The target was the flagellar protein FliJ from Elstera, possibly a single domain of it.

Target sequence: MSKSLKPLIRFRKFELDQRRRELRALEDLAAEIDASIVALDQEVANERRLAANDLLLARFWPTYAEWAKGRREELVQNRLQIGEQILKAEDAVTEAYRELKKFEVAEANRLAREKAEMERKAQIRLDEIAQVAHLRKDA

Starting minibinder sequence: GIDDHLSPFAQRAIRKLQGLLDKVPEKMDAIEATGDDGEDNKQKKLALAAAYAYIARAIRQIRADPDMPDAEILAKLKKGEALV

Computed backbone of the complex, before any changes:
Amino acid sequence: MSKSLKPLIRFRKFELDQRRRELRALEDLAAEIDASIVALDQEVANERRLAANDLLLARFWPTYAEWAKGRREELVQNRLQIGEQILKAEDAVTEAYRELKKFEVAEANRLAREKAEMERKAQIRLDEIAQVAHLRKDA
Amino acid sequence: GIDDHLSPFAQRAIRKLQGLLDKVPEKMDAIEATGDDGEDNKQKKLALAAAYAYIARAIRQIRADPDMPDAEILAKLKKGEALV
Repeated sequence: MSKSLKPLIRFRKFELDQRRRELRALEDLAAEIDASIVALDQEVANERRLAANDLLLARFWPTYAEWAKGRREELVQNRLQIGEQILKAEDAVTEAYRELKKFEVAEANRLAREKAEMERKAQIRLDEIAQVAHLRKDA
Repeated sequence: GIDDHLSPFAQRAIRKLQGLLDKVPEKMDAIEATGDDGEDNKQKKLALAAAYAYIARAIRQIRADPDMPDAEILAKLKKGEALV
């Protein structure tokens, strides 16, 4: 009796689930960074508008704008790095899915071969019984 | 005053944030008075300018929303305290 691949299939399902969770975490992080860039742009625009009527804000505006530019560059670079990690994580999910599918197909083929062998043996036994019964009547 | 429509908690938070806001020009002046334009002092001035913008915005947000939850007001105050 051939050994079942079900334990390996369960392990590969777990691996696929892990790669999917890693991808989702990266996608969530990318969305957070995108939201932070939008929020920063909105805050910069608002602070620029308000500087017209606030002497200290107007005094600090060039320094604040430099800070915001640096912060935005950091966010953009982080977003690009996360984007590269997402592509790698997507590839890892695809590979884990392909590995799972290989074992699922192999197990399905194993079961089909076992079923066919059992049916072949059962048919041989039925043919032998019928032939023996036929021979006894002729005897 | 201008804040009479706000809860006593919000009014107290604004007074604390205003005190922090008033310290930022003093700290900026102190750094500029050293005459040291090194990278460490440049980063301190950038952080102070960002702190000023945040705290001023926090005060405006609290004033604009009389229904702001006390937990949100407290979070803004704690962040303002950490920045200065």

All structures and effects on binding below were computational predictions, and none was measured.

## Variant 1: K42R

Binder K42, in helix 2, formed a salt bridge with target E66. The predicted binding outlook for K42R was neutral, and the starting design remained the template. Arginine made the same bridge, suggesting that either long, positive side chain could serve.

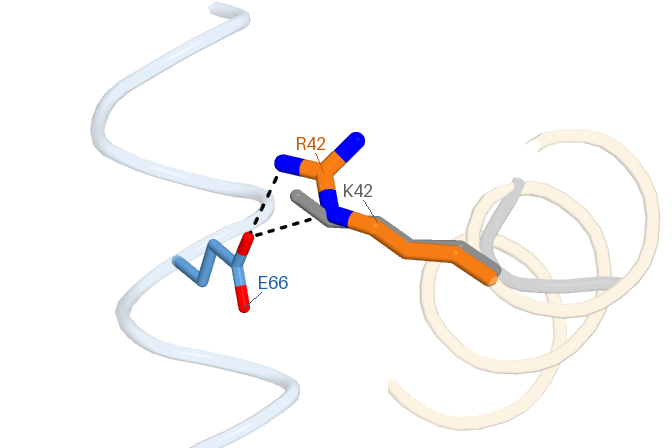
K42R beside target E66, with the old side chain in gray, the new one in orange and target residues in blue. In every panel, a dashed line is a polar contact in that particular model; the text goes by what most predictions agree on, which may be fewer bonds.

## Variant 2: R60A

Binder R60, in helix 2, formed a salt bridge with target E47 and lay against target L50. Applied to the template, R60A was predicted to be highly detrimental to binding. The variant could not be placed reliably on the target, probably because alanine offered neither the charge nor the reach of arginine.

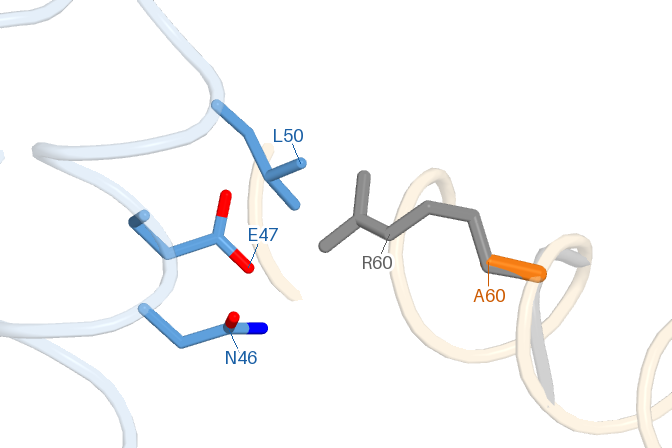
R60A overlaid on the template's pose, with target N46, E47 and L50.

## Variant 3: A53R

Binder A53, in helix 2, touched target E47 and Y64. Relative to the template, the computed outcome of A53R was a large loss. No dependable binding mode emerged. Although E47 offered an opposite charge, burying arginine beside the target's aromatic residues was probably too costly.

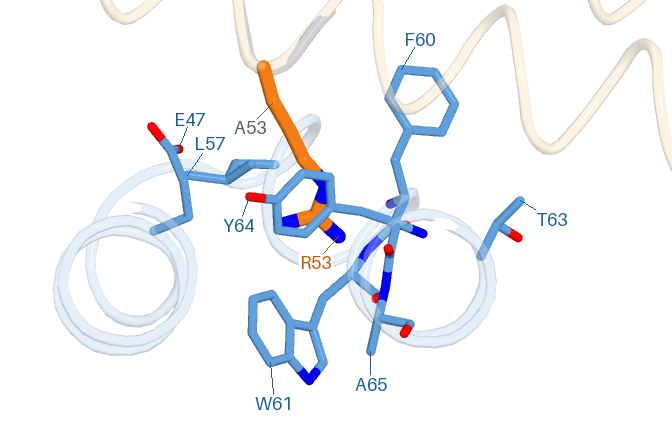
A53R overlaid on the template's pose, with target residues including E47, F60, W61 and Y64.

## Variant 4: P25W

Binder P25, in helix 1, rested against target L56 and F60. P25W made no appreciable difference to predicted complex formation and was not retained. Tryptophan kept target F60 but exchanged L56 for L57. Elsewhere, binder Y52 gained a hydrogen bond to target E47, binder A49 shifted from target Y64 to W67, and binder V24 and L46 lost contacts. These changes may have offset one another.

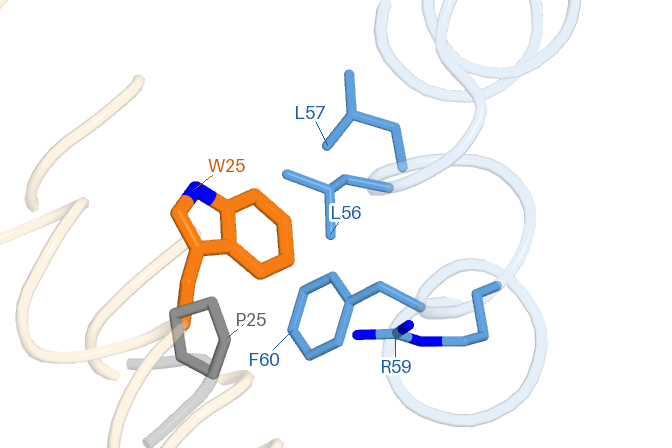
P25W with target L56, L57, R59 and F60.

## Variant 5: M28L

Binder M28, in helix 1, lay against target F60. With M28L, predicted binding worsened sharply, and the arrangement of the complex became uncertain. Both residues are hydrophobic, but branched leucine may have been unable to follow the aromatic ring as flexible methionine did.

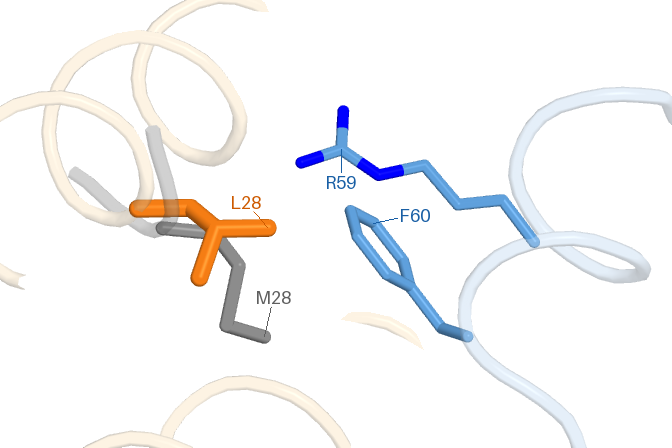
M28L overlaid on the template's pose, with target R59 and F60.

## Variant 6: P25I

P25I replaced the binder proline that touched target L56 and F60. Its predicted binding outlook was positive, and it became the template. Isoleucine kept both partners, while binder A53 lost contact with target E47. The contacts did not explain the gain, although isoleucine may have fitted this nonpolar patch more closely.

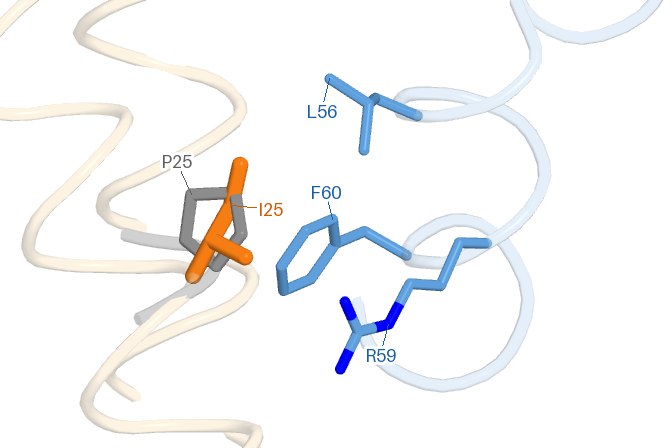
P25I with target L56, R59 and F60.

## Variant 7: R60F

R60F put an aromatic ring in place of the binder arginine that engaged target E47 and L50. The edit was predicted to be strongly detrimental to binding, and the binder's placement was unreliable. Nonpolar bulk might have suited L50, but apparently could not replace the salt bridge.

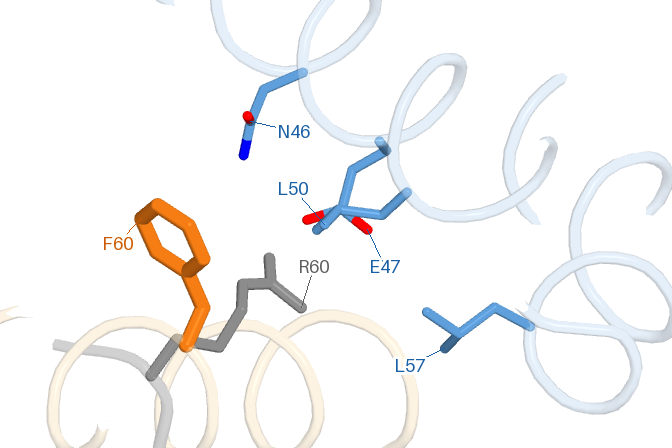
R60F with target N46, E47, L50 and L57.

## Variant 8: A53F

In the current template, binder A53 touched only target Y64. The computed binding outcome of A53F was a gain, and the template now carried P25I+A53F. Phenylalanine reached target E47, L57, F60, W61 and Y64, while binder V24 lost contact with target F60. The ring probably filled a largely hydrophobic recess that alanine had left open.

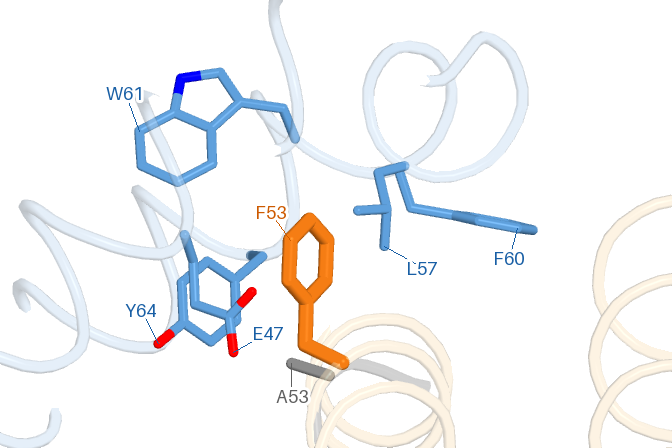
A53F with target E47, L57, F60, W61 and Y64.

## Variant 9: R60W

Binder R60 still bridged to target E47 and touched L50. For R60W, the predicted consequence for complex formation was a large loss. Tryptophan found no stable partner on the target. Binder F53 gained contact with target A51, but binder R57 lost its salt bridge to target E43. As with alanine and phenylalanine, the missing positive charge was the likely cause.

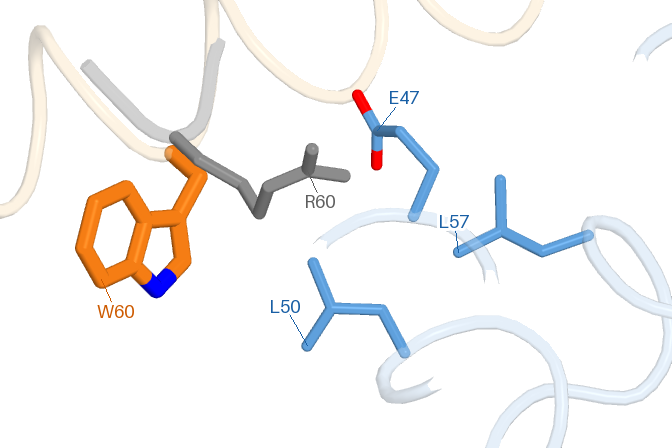
R60W with target E47, L50 and L57.

## Variant 10: A56L

Binder A56, in helix 2, only grazed target L57. With A56L, predicted binding worsened, and the template was kept. Leucine made fuller contact with target L57, but binder I25 lost target L56. The added bulk may have disturbed the neighbouring fit.

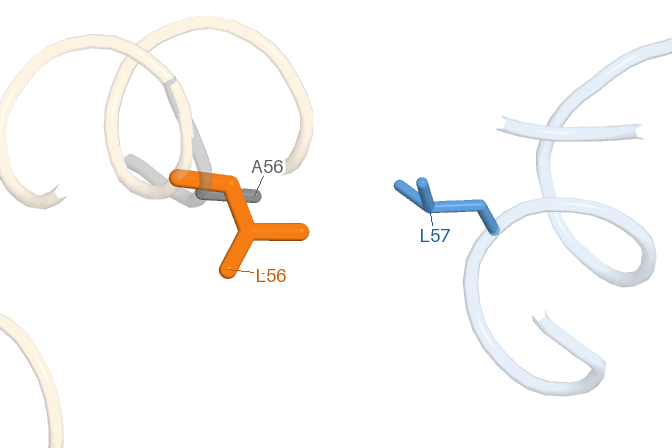
A56L with target L57.

## Variant 11: D29S

Binder D29, in helix 1, formed a salt bridge with target R59. The predicted binding outlook for D29S was neutral, and the edit was not carried forward. Serine hydrogen-bonded to R59 instead. A charge here was perhaps dispensable because binder E32 also paired with that arginine.

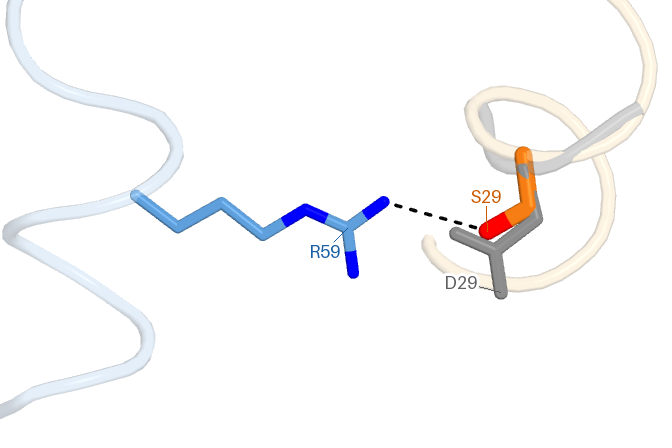
D29S with target R59.

## Variant 12: F53V

Binder F53 contacted target E47, L57, F60, W61 and Y64. Applied to the template, F53V was predicted to be about neutral for binding, and phenylalanine was kept. Valine touched only E47 and Y64, while binder V24 regained target F60. A compact side chain apparently sufficed, so filling the recess could not wholly explain the earlier gain.

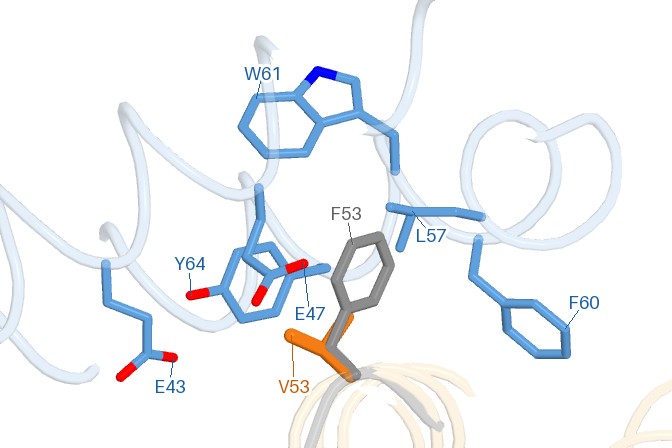
F53V with target E43, E47, L57, F60, W61 and Y64.

## Variant 13: A49E

Binder A49, in helix 2, sat against target T63 and Y64. Compared with the template, the computed outcome of A49E was a large loss. No trustworthy complex was obtained. Glutamate probably brought both excess bulk and a poorly solvated charge to a close contact between helices.

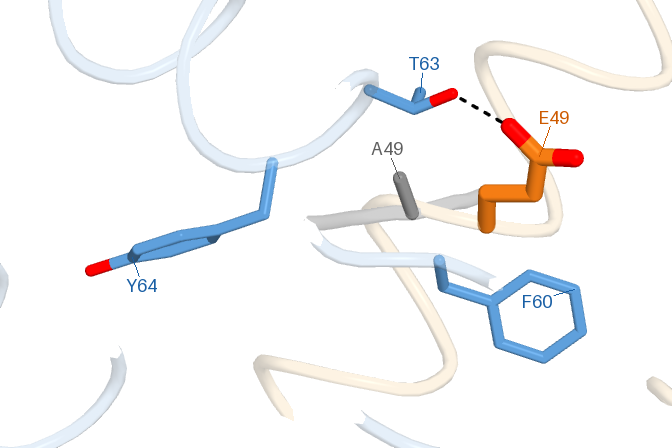
A49E with target F60, T63 and Y64.

## Variant 14: A49L

A49L placed a larger, nonpolar residue at the same binder position, facing target T63 and Y64. The modelled consequence for complex formation was a severe loss, with the binder's position left uncertain. Because leucine and glutamate fared alike, lack of space was a likelier explanation than charge alone.

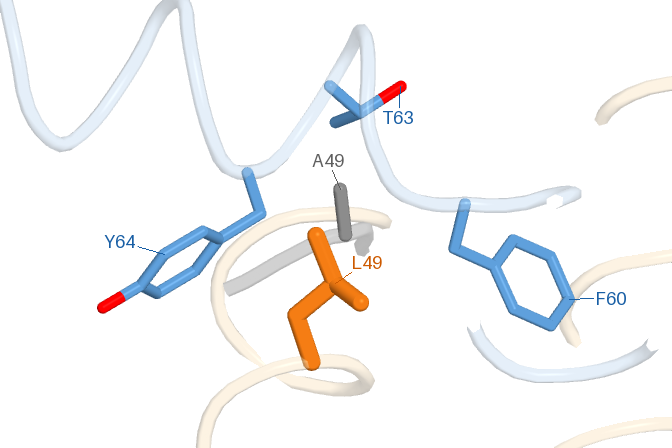
A49L with target F60, T63 and Y64.

## Variant 15: F53K

F53K exchanged the binder ring lying among target E47, L57, F60, W61 and Y64 for lysine. Predicted binding worsened greatly, and no binding mode could be assigned with confidence. As with arginine, a long, charged side chain seemed ill suited to this mostly nonpolar site.

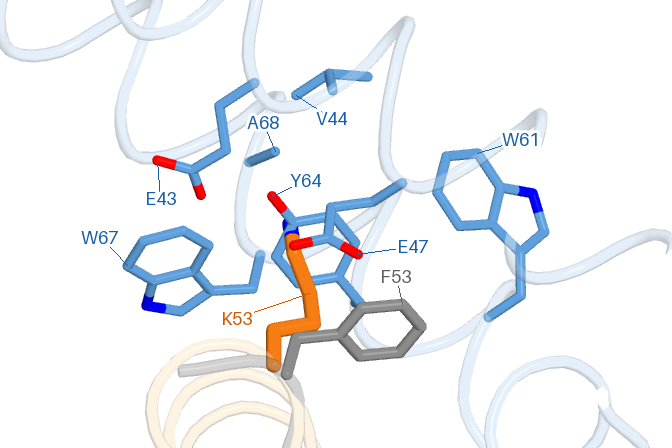
F53K overlaid on the template's pose, with target residues including E47, W61, Y64 and W67.

## Variant 16: F53L

F53L substituted leucine for the same binder phenylalanine, beside the target's aromatic cluster. Its predicted binding outlook was strongly negative, and the complex was poorly defined. Hydrophobicity alone therefore seemed insufficient. Leucine's shape may have fitted less well than a flat ring or a compact side chain, but the contacts did not settle this.

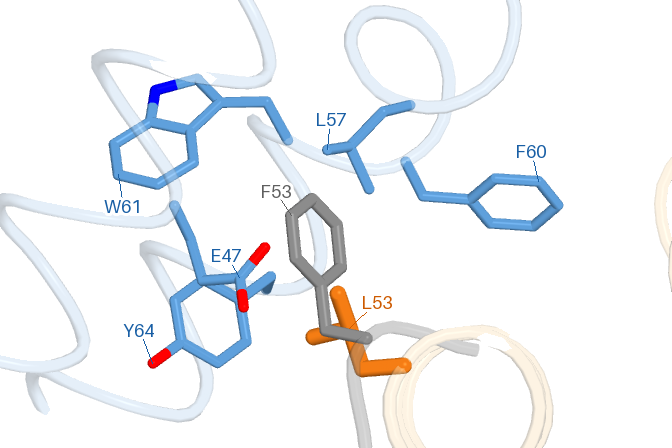
F53L with target E47, L57, F60, W61 and Y64.

## Variant 17: K45Q

Binder K45, in helix 2, made only marginal contact with target T63. K45Q was predicted to be neutral for binding and was not adopted. Glutamine brushed T63 just as lightly, suggesting that the charge contributed little.

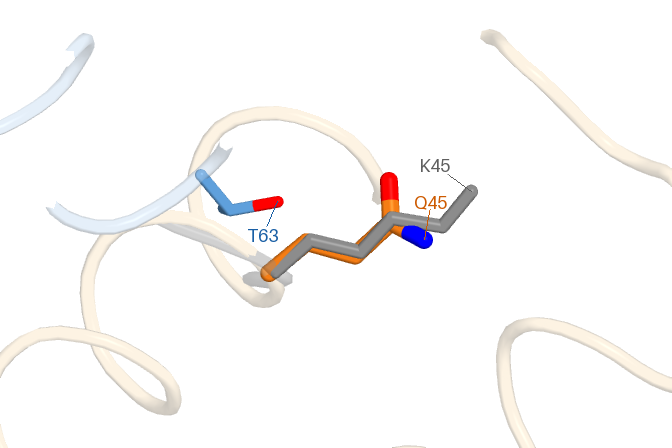
K45Q with target T63.

## Final design and preferences of the target

The best design carried P25I+A53F. It was predicted to bind far better than the starting design, with a confidently modelled interface.

Final sequence: GIDDHLSPFAQRAIRKLQGLLDKVIEKMDAIEATGDDGEDNKQKKLALAAAYFYIARAIRQIRADPDMPDAEILAKLKKGEALV

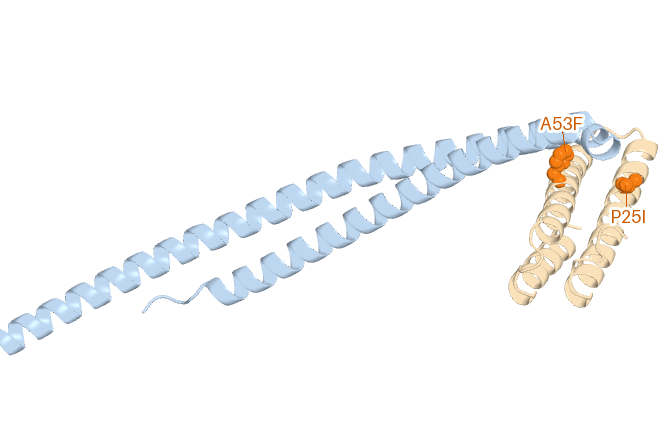
The final complex, with the target in pale blue, the binder in pale orange and the side chains that differ from the start as orange spheres.

The predictions favored a closely fitted nonpolar core on the target's helical surface. From binder helix 1, I25 covered target L56 and F60, and M28, preferred over leucine, also met F60. From helix 2, binder Y52 lay against target L56, L57 and F60, while binder L46 and A50 met target W67, although these three were never varied. Binder position 53, facing target Y64 and its neighbours, did best with phenylalanine or valine. Alanine was preferred at binder position 49, against target T63 and Y64, and at position 56, beside target L57.

Around this core, the predictions favored complementary charges. Binder R60, paired with target E47, tolerated none of the replacements tried, and the unedited binder R57 bridged target E43 and E47. Binder D29 and E32 paired with target R59, though serine sufficed at position 29. Binder positions 42 and 45 accepted the similar polar residues tested.

The edits to avoid, according to the predictions, were removing the charge at binder position 60, enlarging positions 49 or 56, introducing lysine, arginine or leucine at position 53, and replacing M28 with leucine.